The target is Holliday junction resolvase, possibly a single domain of it.

Target sequence: MTTRKSHKARGANFETDLRDYFRRIGFDSERLARRGSKDEGDIVVRKDFLGHIGIIEAKAPGQSGRIDLSGWTKEAQVEARNYSEARGLKETSILPAVVIKARGKGIADSYLVLRLGDVFDR

Starting binder, a 70-residue minibinder: MSSREKVLEIFKKYLPDREVELYDEESIFIEINKNGDFDELMEAGKKIIEDLEKEGLAEYKKWSIVLNLS

Backbone model:
Amino acid sequence: MTTRKSHKARGANFETDLRDYFRRIGFDSERLARRGSKDEGDIVVRKDFLGHIGIIEAKAPGQSGRIDLSGWTKEAQVEARNYSEARGLKETSILPAVVIKARGKGIADSYLVLRLGDVFDR
Amino acid sequence: MSSREKVLEIFKKYLPDREVELYDEESIFIEINKNGDFDELMEAGKKIIEDLEKEGLAEYKKWSIVLNLS
């Protein structure tokens, strides 16, 4: 199996696992399909995600994969804005987030990453 | 004291009973246990932002917190 096929399958599997996890713990969650020319994130939690709609970028880096918190959280911010614009929602009702798979651990041990300005300065 | 150290001290001030430490150049790890209350974190966060602004550290709003999902 090629390295690129492994990365692609790992990412898609993680997104499904994450959506299923949120559903298991009581959230209204779904995977987001690509729509038009703009990315709107990987996973939505439609309400009650720390009091907001959650727009989540899901990252499952491989063994040698680099961590890019600054870039990934910026990506999540852009996608959250795209999501709100497409639906006529207030940007302040959307919380951008990144969830990073912890390698070799269960889904509940994943890392949730939030910018201070996004989570606390609303 | 460096700006980074000032930011960390502000977090510790409002989360004195939690493990709070620099995770990397741009983030702070905060331990949330199963009995933890995200309401406590959100309330502390309001005060943290106020102190960052008061101390001229508003640029650190681009920093992140890192939590376990559970």

All structures here are predicted, and each verdict on binding is computed from them, not measured.

### Trial 1: Phe11 and Leu41

This trial puts glutamine in place of Phe11 in the binder's first helix and valine in place of Leu41 in its second. Predicted binding is far weaker, so the starting design remains the best design so far. Phe11 packs on the target's Leu116 and Leu41 on its Phe120. The variant is not placed with confidence, so its new contacts cannot be read. Polar glutamine probably suits the greasy Leu116 poorly, but the two changes are not separated.

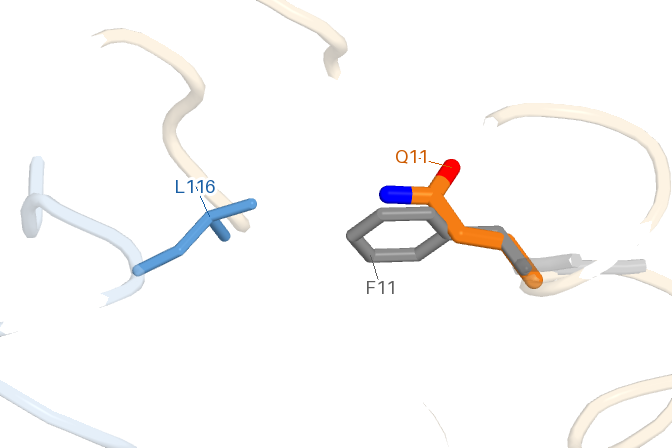
Glutamine in place of Phe11, with the old side chain gray, the new one orange and the target's Leu116 blue; the variant is laid onto the earlier design's pose. Throughout, dashed lines are the polar contacts of just the one model drawn; only those that persist from model to model count as bonds in the text.

### Trial 2: Glu26 and Gly45

Here glutamine takes the place of Glu26, in a loop, and tryptophan the place of Gly45, in helix 2. The modelled interface deteriorates severely, and neither change is kept. Glu26 hydrogen-bonds to the target's Ser70, while Gly45 only grazes Phe120. With no reliable placement for the variant, the cause stays open; tryptophan's bulk, where there was no side chain, is one plausible reason.

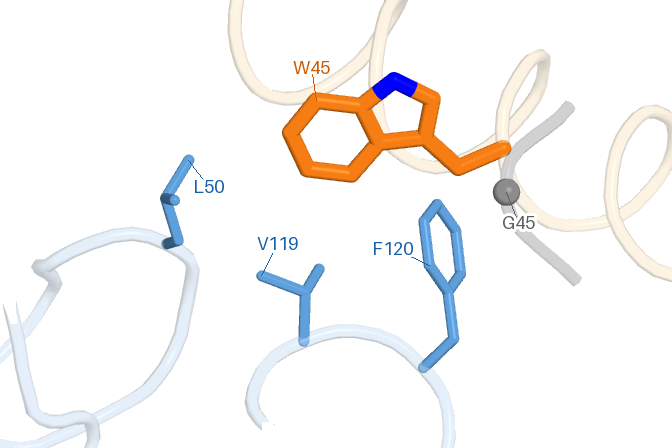
Tryptophan in place of Gly45, shown with the target's Leu50, Val119 and Phe120.

### Trial 3: Lys34 and Ser64

The changes are methionine in place of Lys34, in a loop, and asparagine in place of Ser64, in strand 3. Predicted binding is stronger, and both changes carry forward. Lys34 has no lasting contact with the target, whereas Met34 packs on Phe49, Leu50 and Leu112. Ser64 makes only slight contacts; Asn64 packs on the target's Leu69 and Val113 and hydrogen-bonds to Ser70 and Thr73. Binder Asn35 also gains packing on Ile25, while Trp63 loses its packing on Leu116. An apolar side chain among apolar neighbours and a polar one beside two hydroxyls both look like good matches, though their shares are unknown.

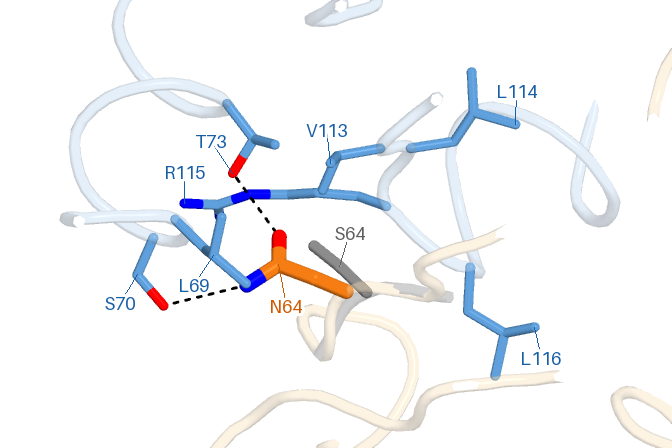
Asparagine in place of Ser64, shown with the target's Leu69, Ser70, Thr73, Val113, Leu114, Arg115 and Leu116.

### Trial 4: Tyr23 and Ile65

Leucine replaces Tyr23 in strand 1, and lysine replaces Ile65 in strand 3. Computed binding goes down sharply, and the best design so far stands. Tyr23 packs on the target's Leu69. Ile65 packs on Leu114 and Phe120 and pairs with Leu114 through its backbone. The variant has no trustworthy pose, but a charged lysine among these apolar side chains is a likely part of the trouble.

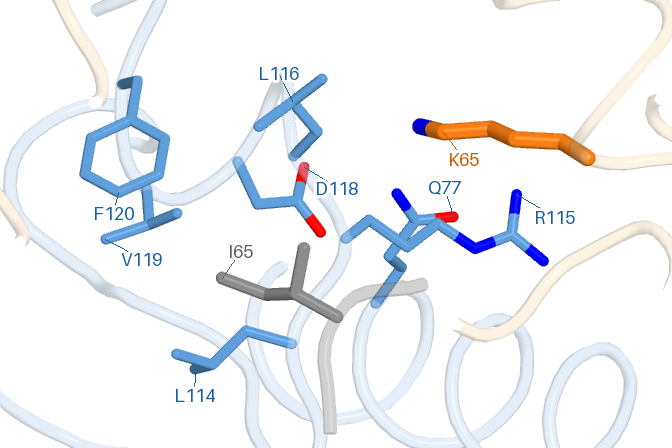
Lysine in place of Ile65, laid onto the earlier design's pose, with the target's Gln77, Leu114, Arg115, Leu116, Asp118, Val119 and Phe120.

### Trial 5: Glu53 and Asn68

Leucine stands in place of Glu53 in helix 2, and glutamine in place of Asn68 in strand 3. Predicted binding is essentially unchanged, and the earlier residues stay. Glu53 lies near the target's Asp121, a pairing of like charges; Leu53 removes it but finds no lasting contact of its own. Asn68 hardly meets the target, while Gln68 packs on Tyr111 and its side chain hydrogen-bonds to the backbone of Asp109. Binder Ile49, however, loses its packing on Asp121. The contacts do not show why these shifts leave the prediction level.

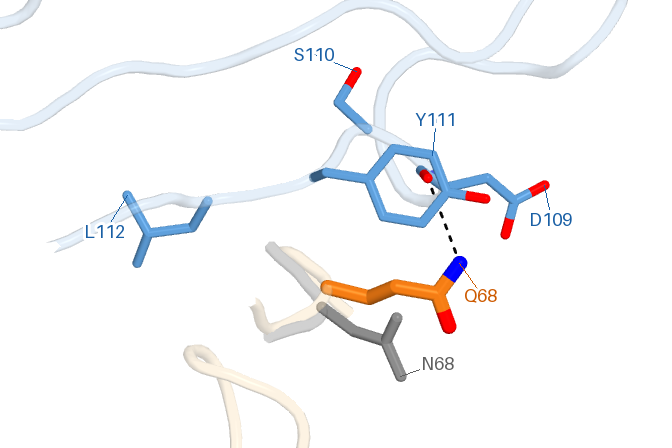
Glutamine in place of Asn68, shown with the target's Asp109, Ser110, Tyr111 and Leu112.

### Trial 6: Ile65 and Ser70

This time leucine is in place of Ile65, and arginine in place of Ser70 in the closing loop. Predicted binding is about the same, so neither is adopted. Leu65 keeps the backbone pairing with Leu114 and packs on Leu116 and Phe120. Arg70 keeps the backbone pairing with Ala108 and adds a salt bridge to Asp109. Leucine is as apolar as isoleucine, which may be why the strand tolerates it; the added salt bridge brings no visible gain.

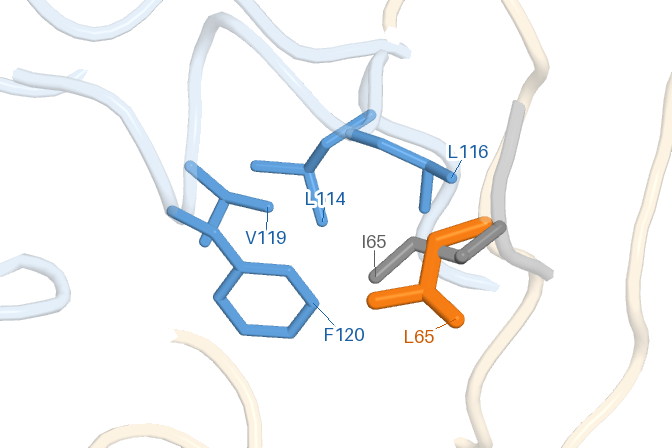
Leucine in place of Ile65, shown with the target's Leu114, Leu116, Val119 and Phe120.

### Trial 7: Tyr23 and Leu69

Methionine replaces Tyr23, and phenylalanine replaces the binder's Leu69 in the closing loop. The modelled interface deteriorates, and both changes are dropped. Met23 loses Tyr23's packing on the target's Leu69. Phe69 keeps its neighbours Tyr21, Phe22, Val99 and Ser110 and adds Leu18 and Ala108. Since position 69 gains contacts, the loss of the aromatic ring at 23 may matter more, but the pair is not separated.

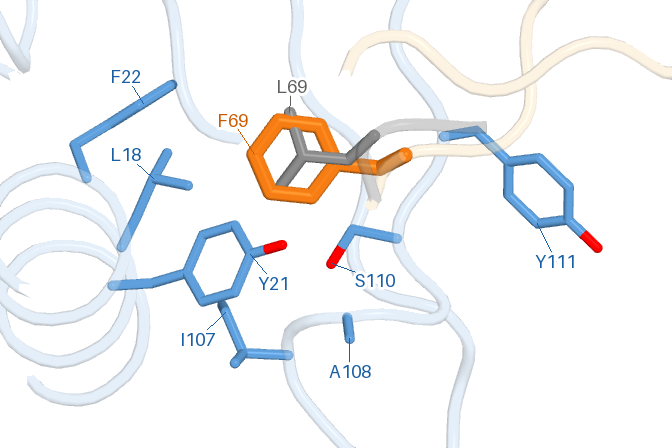
Phenylalanine in place of the binder's Leu69, shown with the target's Leu18, Tyr21, Phe22, Ile107, Ala108, Ser110 and Tyr111.

### Trial 8: Glu26 and Ser70

Arginine goes in place of Glu26, and alanine in place of the binder's Ser70. Predicted binding is unchanged within the doubt of the comparison, and the best design so far is retained. Arg26 gives up the hydrogen bond to the target's Ser70 and only skims it. Ala70 still packs on Ala108 and pairs with it through the backbone, an interaction that does not need serine's hydroxyl. Small gains and losses elsewhere leave no clear net effect.

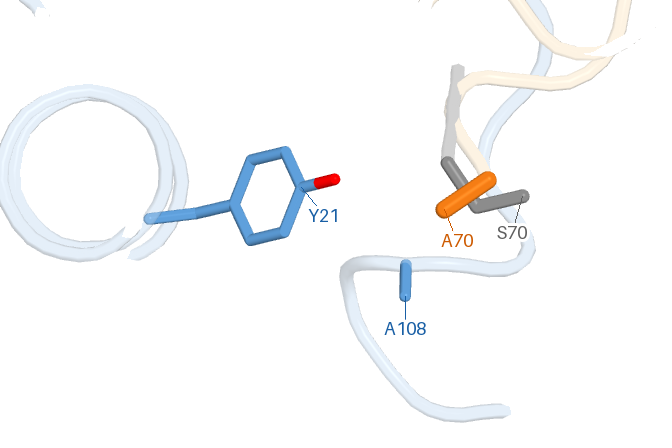
Alanine in place of the binder's Ser70, shown with the target's Tyr21 and Ala108.

### Trial 9: Gly45 and Lys61

Leucine replaces Gly45 in helix 2, and tyrosine replaces Lys61 in helix 3. Predicted binding is greatly reduced, and the changes are discarded. Lys61 forms a salt bridge with the target's Asp121 and pairs through its backbone with Leu116 and Gly117. The variant cannot be placed reliably. Tyrosine has no positive charge to offer Asp121, which probably hurts, though Leu45 may contribute too.

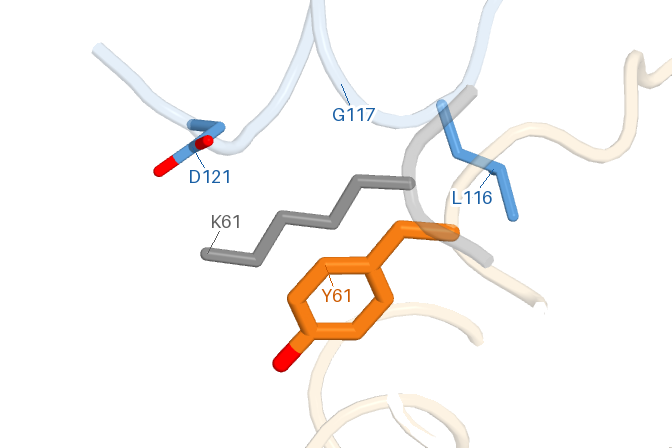
Tyrosine in place of Lys61, shown with the target's Leu116, Gly117 and Asp121.

### Trial 10: Gly45 and Asn64

Asparagine takes the place of Gly45, while serine returns in place of Asn64. Computed binding goes down by a wide margin, so Gly45 and Asn64 remain. Asn45 does gain packing on Phe120, but Ser64 loses the hydrogen bonds to Ser70 and Thr73 and keeps only faint contacts. The shorter side chain probably reaches less of the target; how much Asn45 adds to the damage is unknown.

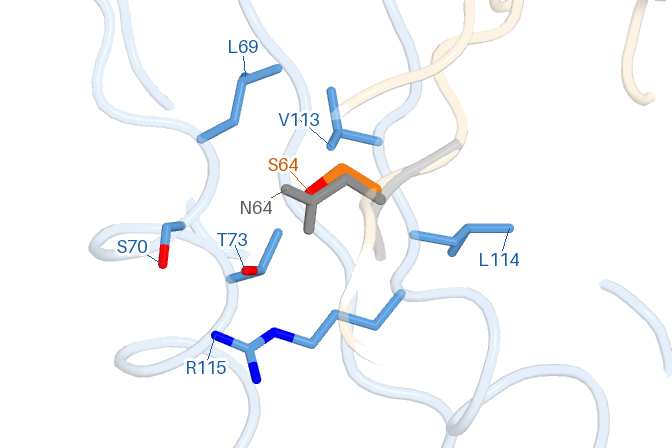
Serine in place of Asn64, shown with the target's Leu69, Ser70, Thr73, Val113, Leu114 and Arg115.

### Trial 11: Gly45 and Leu69

Phenylalanine replaces Gly45, and isoleucine replaces the binder's Leu69. The modelled interface is far poorer, and neither change survives. Phe45 packs on Leu116 and Phe120, yet Leu41 loses its packing on Phe120. Ile69 keeps Tyr21 and Ser110 and gains Leu112, but gives up Phe22 and Val99. A large ring at 45 may displace neighbouring contacts, though the share of each change is unresolved.

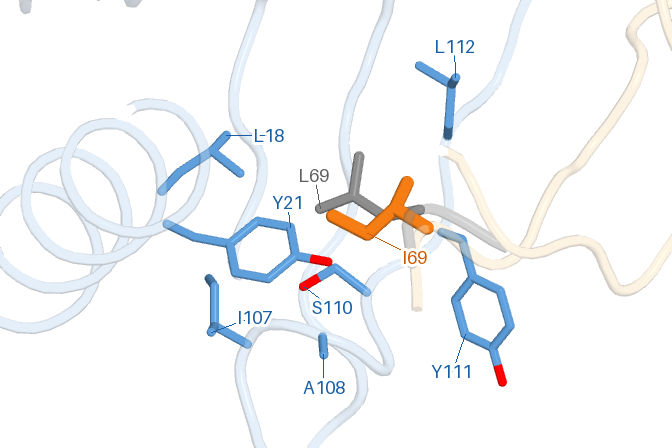
Isoleucine in place of the binder's Leu69, shown with the target's Leu18, Tyr21, Ile107, Ala108, Ser110, Tyr111 and Leu112.

### Trial 12: Leu41 and Val66

Phenylalanine is in place of Leu41, and aspartate in place of Val66 in strand 3. Predicted binding is much weaker, and the best design so far holds. Phe41 still packs on Phe120, and Asp66 still sits against Tyr111 and Val113. Contact alone therefore does not explain the fall; a negative charge against apolar Val113 is a plausible cause.

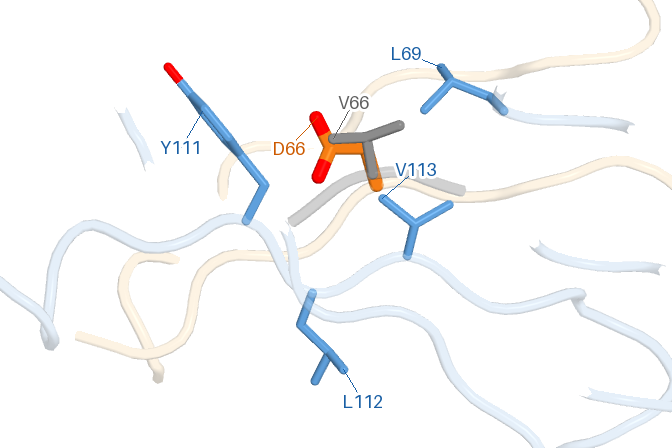
Aspartate in place of Val66, shown with the target's Leu69, Tyr111, Leu112 and Val113.

### Trial 13: Leu41 and Ile49

Both changes lie in helix 2: isoleucine in place of Leu41 and phenylalanine in place of Ile49. Predicted binding is reduced, and the earlier pair stays. Ile41 only brushes Phe120, where Leu41 packs. Phe49 keeps Phe120 and Asp121 but loses Leu116. Both residues are still apolar, so the weakened packing may come from side-chain shape.

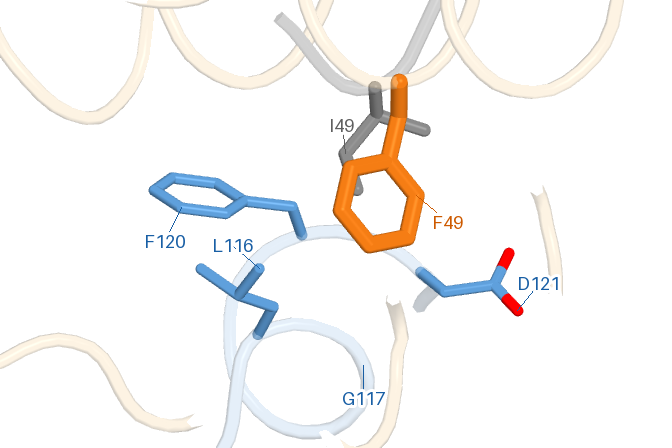
Phenylalanine in place of Ile49, shown with the target's Leu116, Gly117, Phe120 and Asp121.

### Trial 14: Asn35 and Phe38

Glutamine replaces Asn35 in a loop, and glutamate replaces Phe38 in helix 2. Predicted binding is improved, and both changes carry forward. Gln35 still packs on Ile25 and Glu38 on Leu50. Elsewhere Met42 gains packing on Leu50, Asn68 a side-chain hydrogen bond to the backbone of Asp109, and Ser70 a hydrogen bond to Tyr21. These gains may help, but the contacts at the changed positions do not explain the result.

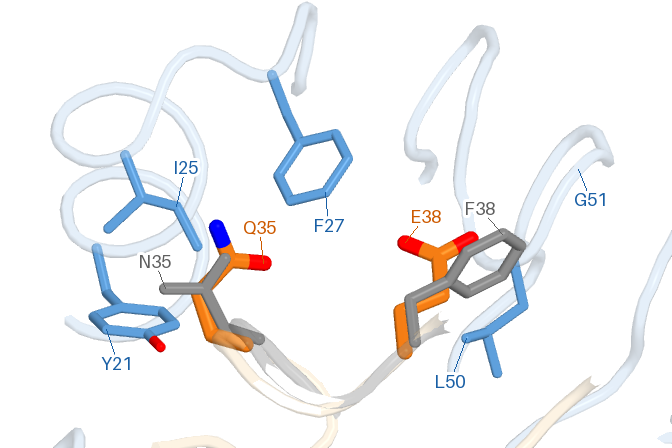
Glutamine in place of Asn35 and glutamate in place of Phe38, shown with the target's Tyr21, Ile25, Phe27, Leu50 and Gly51.

### Trial 15: Ile65 and Leu67

Valine replaces both Ile65 and Leu67 in strand 3. Predicted binding is about level, so the best design so far is kept. Both positions retain their backbone pairing, with Leu114 and Leu112 respectively. Val65 loses Phe120 but keeps Leu114 and Leu116, and Val67 still packs on Leu112. Valine is smaller but still apolar, which probably explains the tolerance.

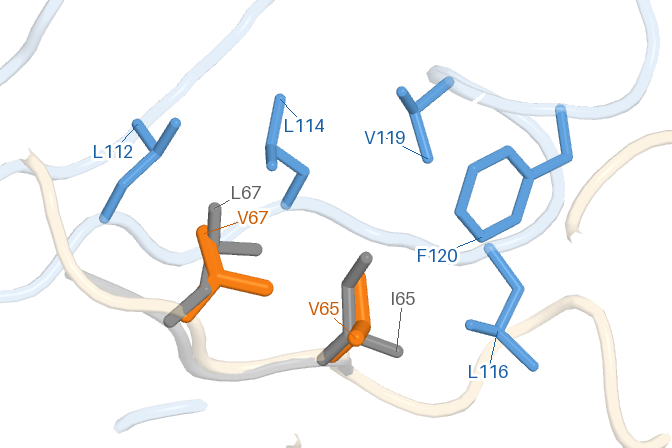
Valine in place of Ile65 and Leu67, shown with the target's Leu112, Leu114, Leu116, Val119 and Phe120.

### Trial 16: Asp37 and Leu67

Glutamate replaces Asp37, in a loop, and valine again replaces Leu67. Computed binding neither rises nor falls appreciably, and neither change is taken up. Position 37 has no lasting target contact with either residue, and both carry the same charge. Val67 again keeps its packing and backbone pairing with Leu112.

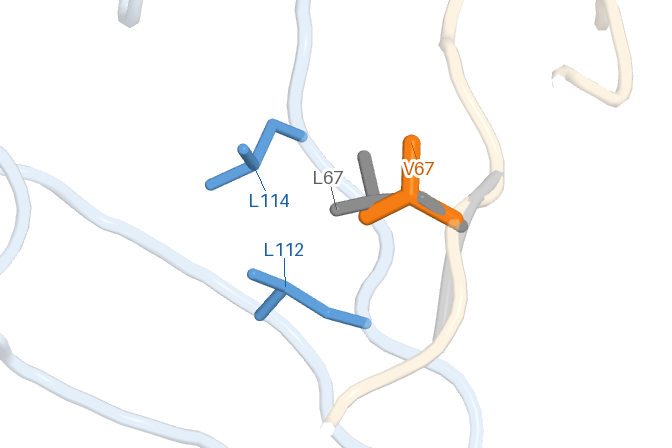
Valine in place of Leu67, shown with the target's Leu112 and Leu114.

### Trial 17: Gln35 and Asn64

Methionine replaces Gln35, and lysine replaces Asn64. Predicted binding stays about the same, leaving the best design so far in place. Met35 keeps Ile25 and adds Phe27. Lys64 packs on the target's Leu69, Ser70, Thr73 and Val113, but keeps only the hydrogen bond to Ser70. Its longer side chain may offset the lost bond to Thr73 with added packing.

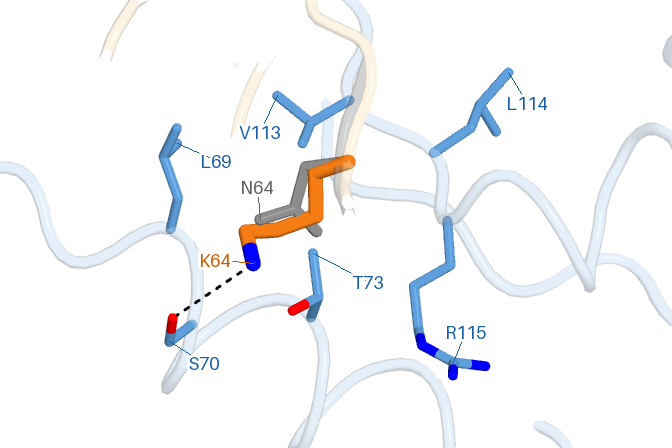
Lysine in place of Asn64, shown with the target's Leu69, Ser70, Thr73, Val113, Leu114 and Arg115.

### The overall best design

The best design overall is the one from trial 14, carrying Met34, Gln35, Glu38 and Asn64. Its predicted binding is far stronger than the starting design's.

Final binder: MSSREKVLEIFKKYLPDREVELYDEESIFIEINMQGDEDELMEAGKKIIEDLEKEGLAEYKKWNIVLNLS

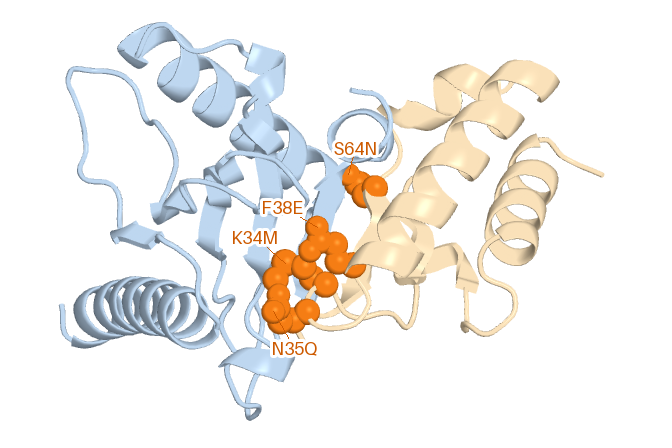
The whole final complex, with the target pale blue, the binder pale orange and the side chains that differ from the start as orange spheres.

### What this target wants from a binder

The predictions favor a binder strand that pairs through its backbone with the target's Leu112 and Leu114. Positions 65 and 67 should stay apolar: leucine or valine is tolerated at 65, and valine at 67, while lysine at 65 accompanies a severe loss. Val66 is best left apolar too. At 64, asparagine or lysine can engage Ser70; serine does less.

Around Leu116 and Phe120, the safest choices are Phe11, Leu41 and Ile49, with Lys61 facing Asp121. Gly45 is best left alone, since every replacement tried there comes with a large predicted loss, though always beside another change. Met34 suits the apolar patch of Phe49, Leu50 and Leu112, and Glu38 is acceptable beside Leu50.

At the other edge, Tyr23 and Leu69 are worth keeping, though their separate roles are unproven. Position 70 tolerates alanine or arginine while its backbone pairing with Ala108 persists. Above all, the predictions advise against placing charge in the apolar strand contacts or judging a change by added contacts alone.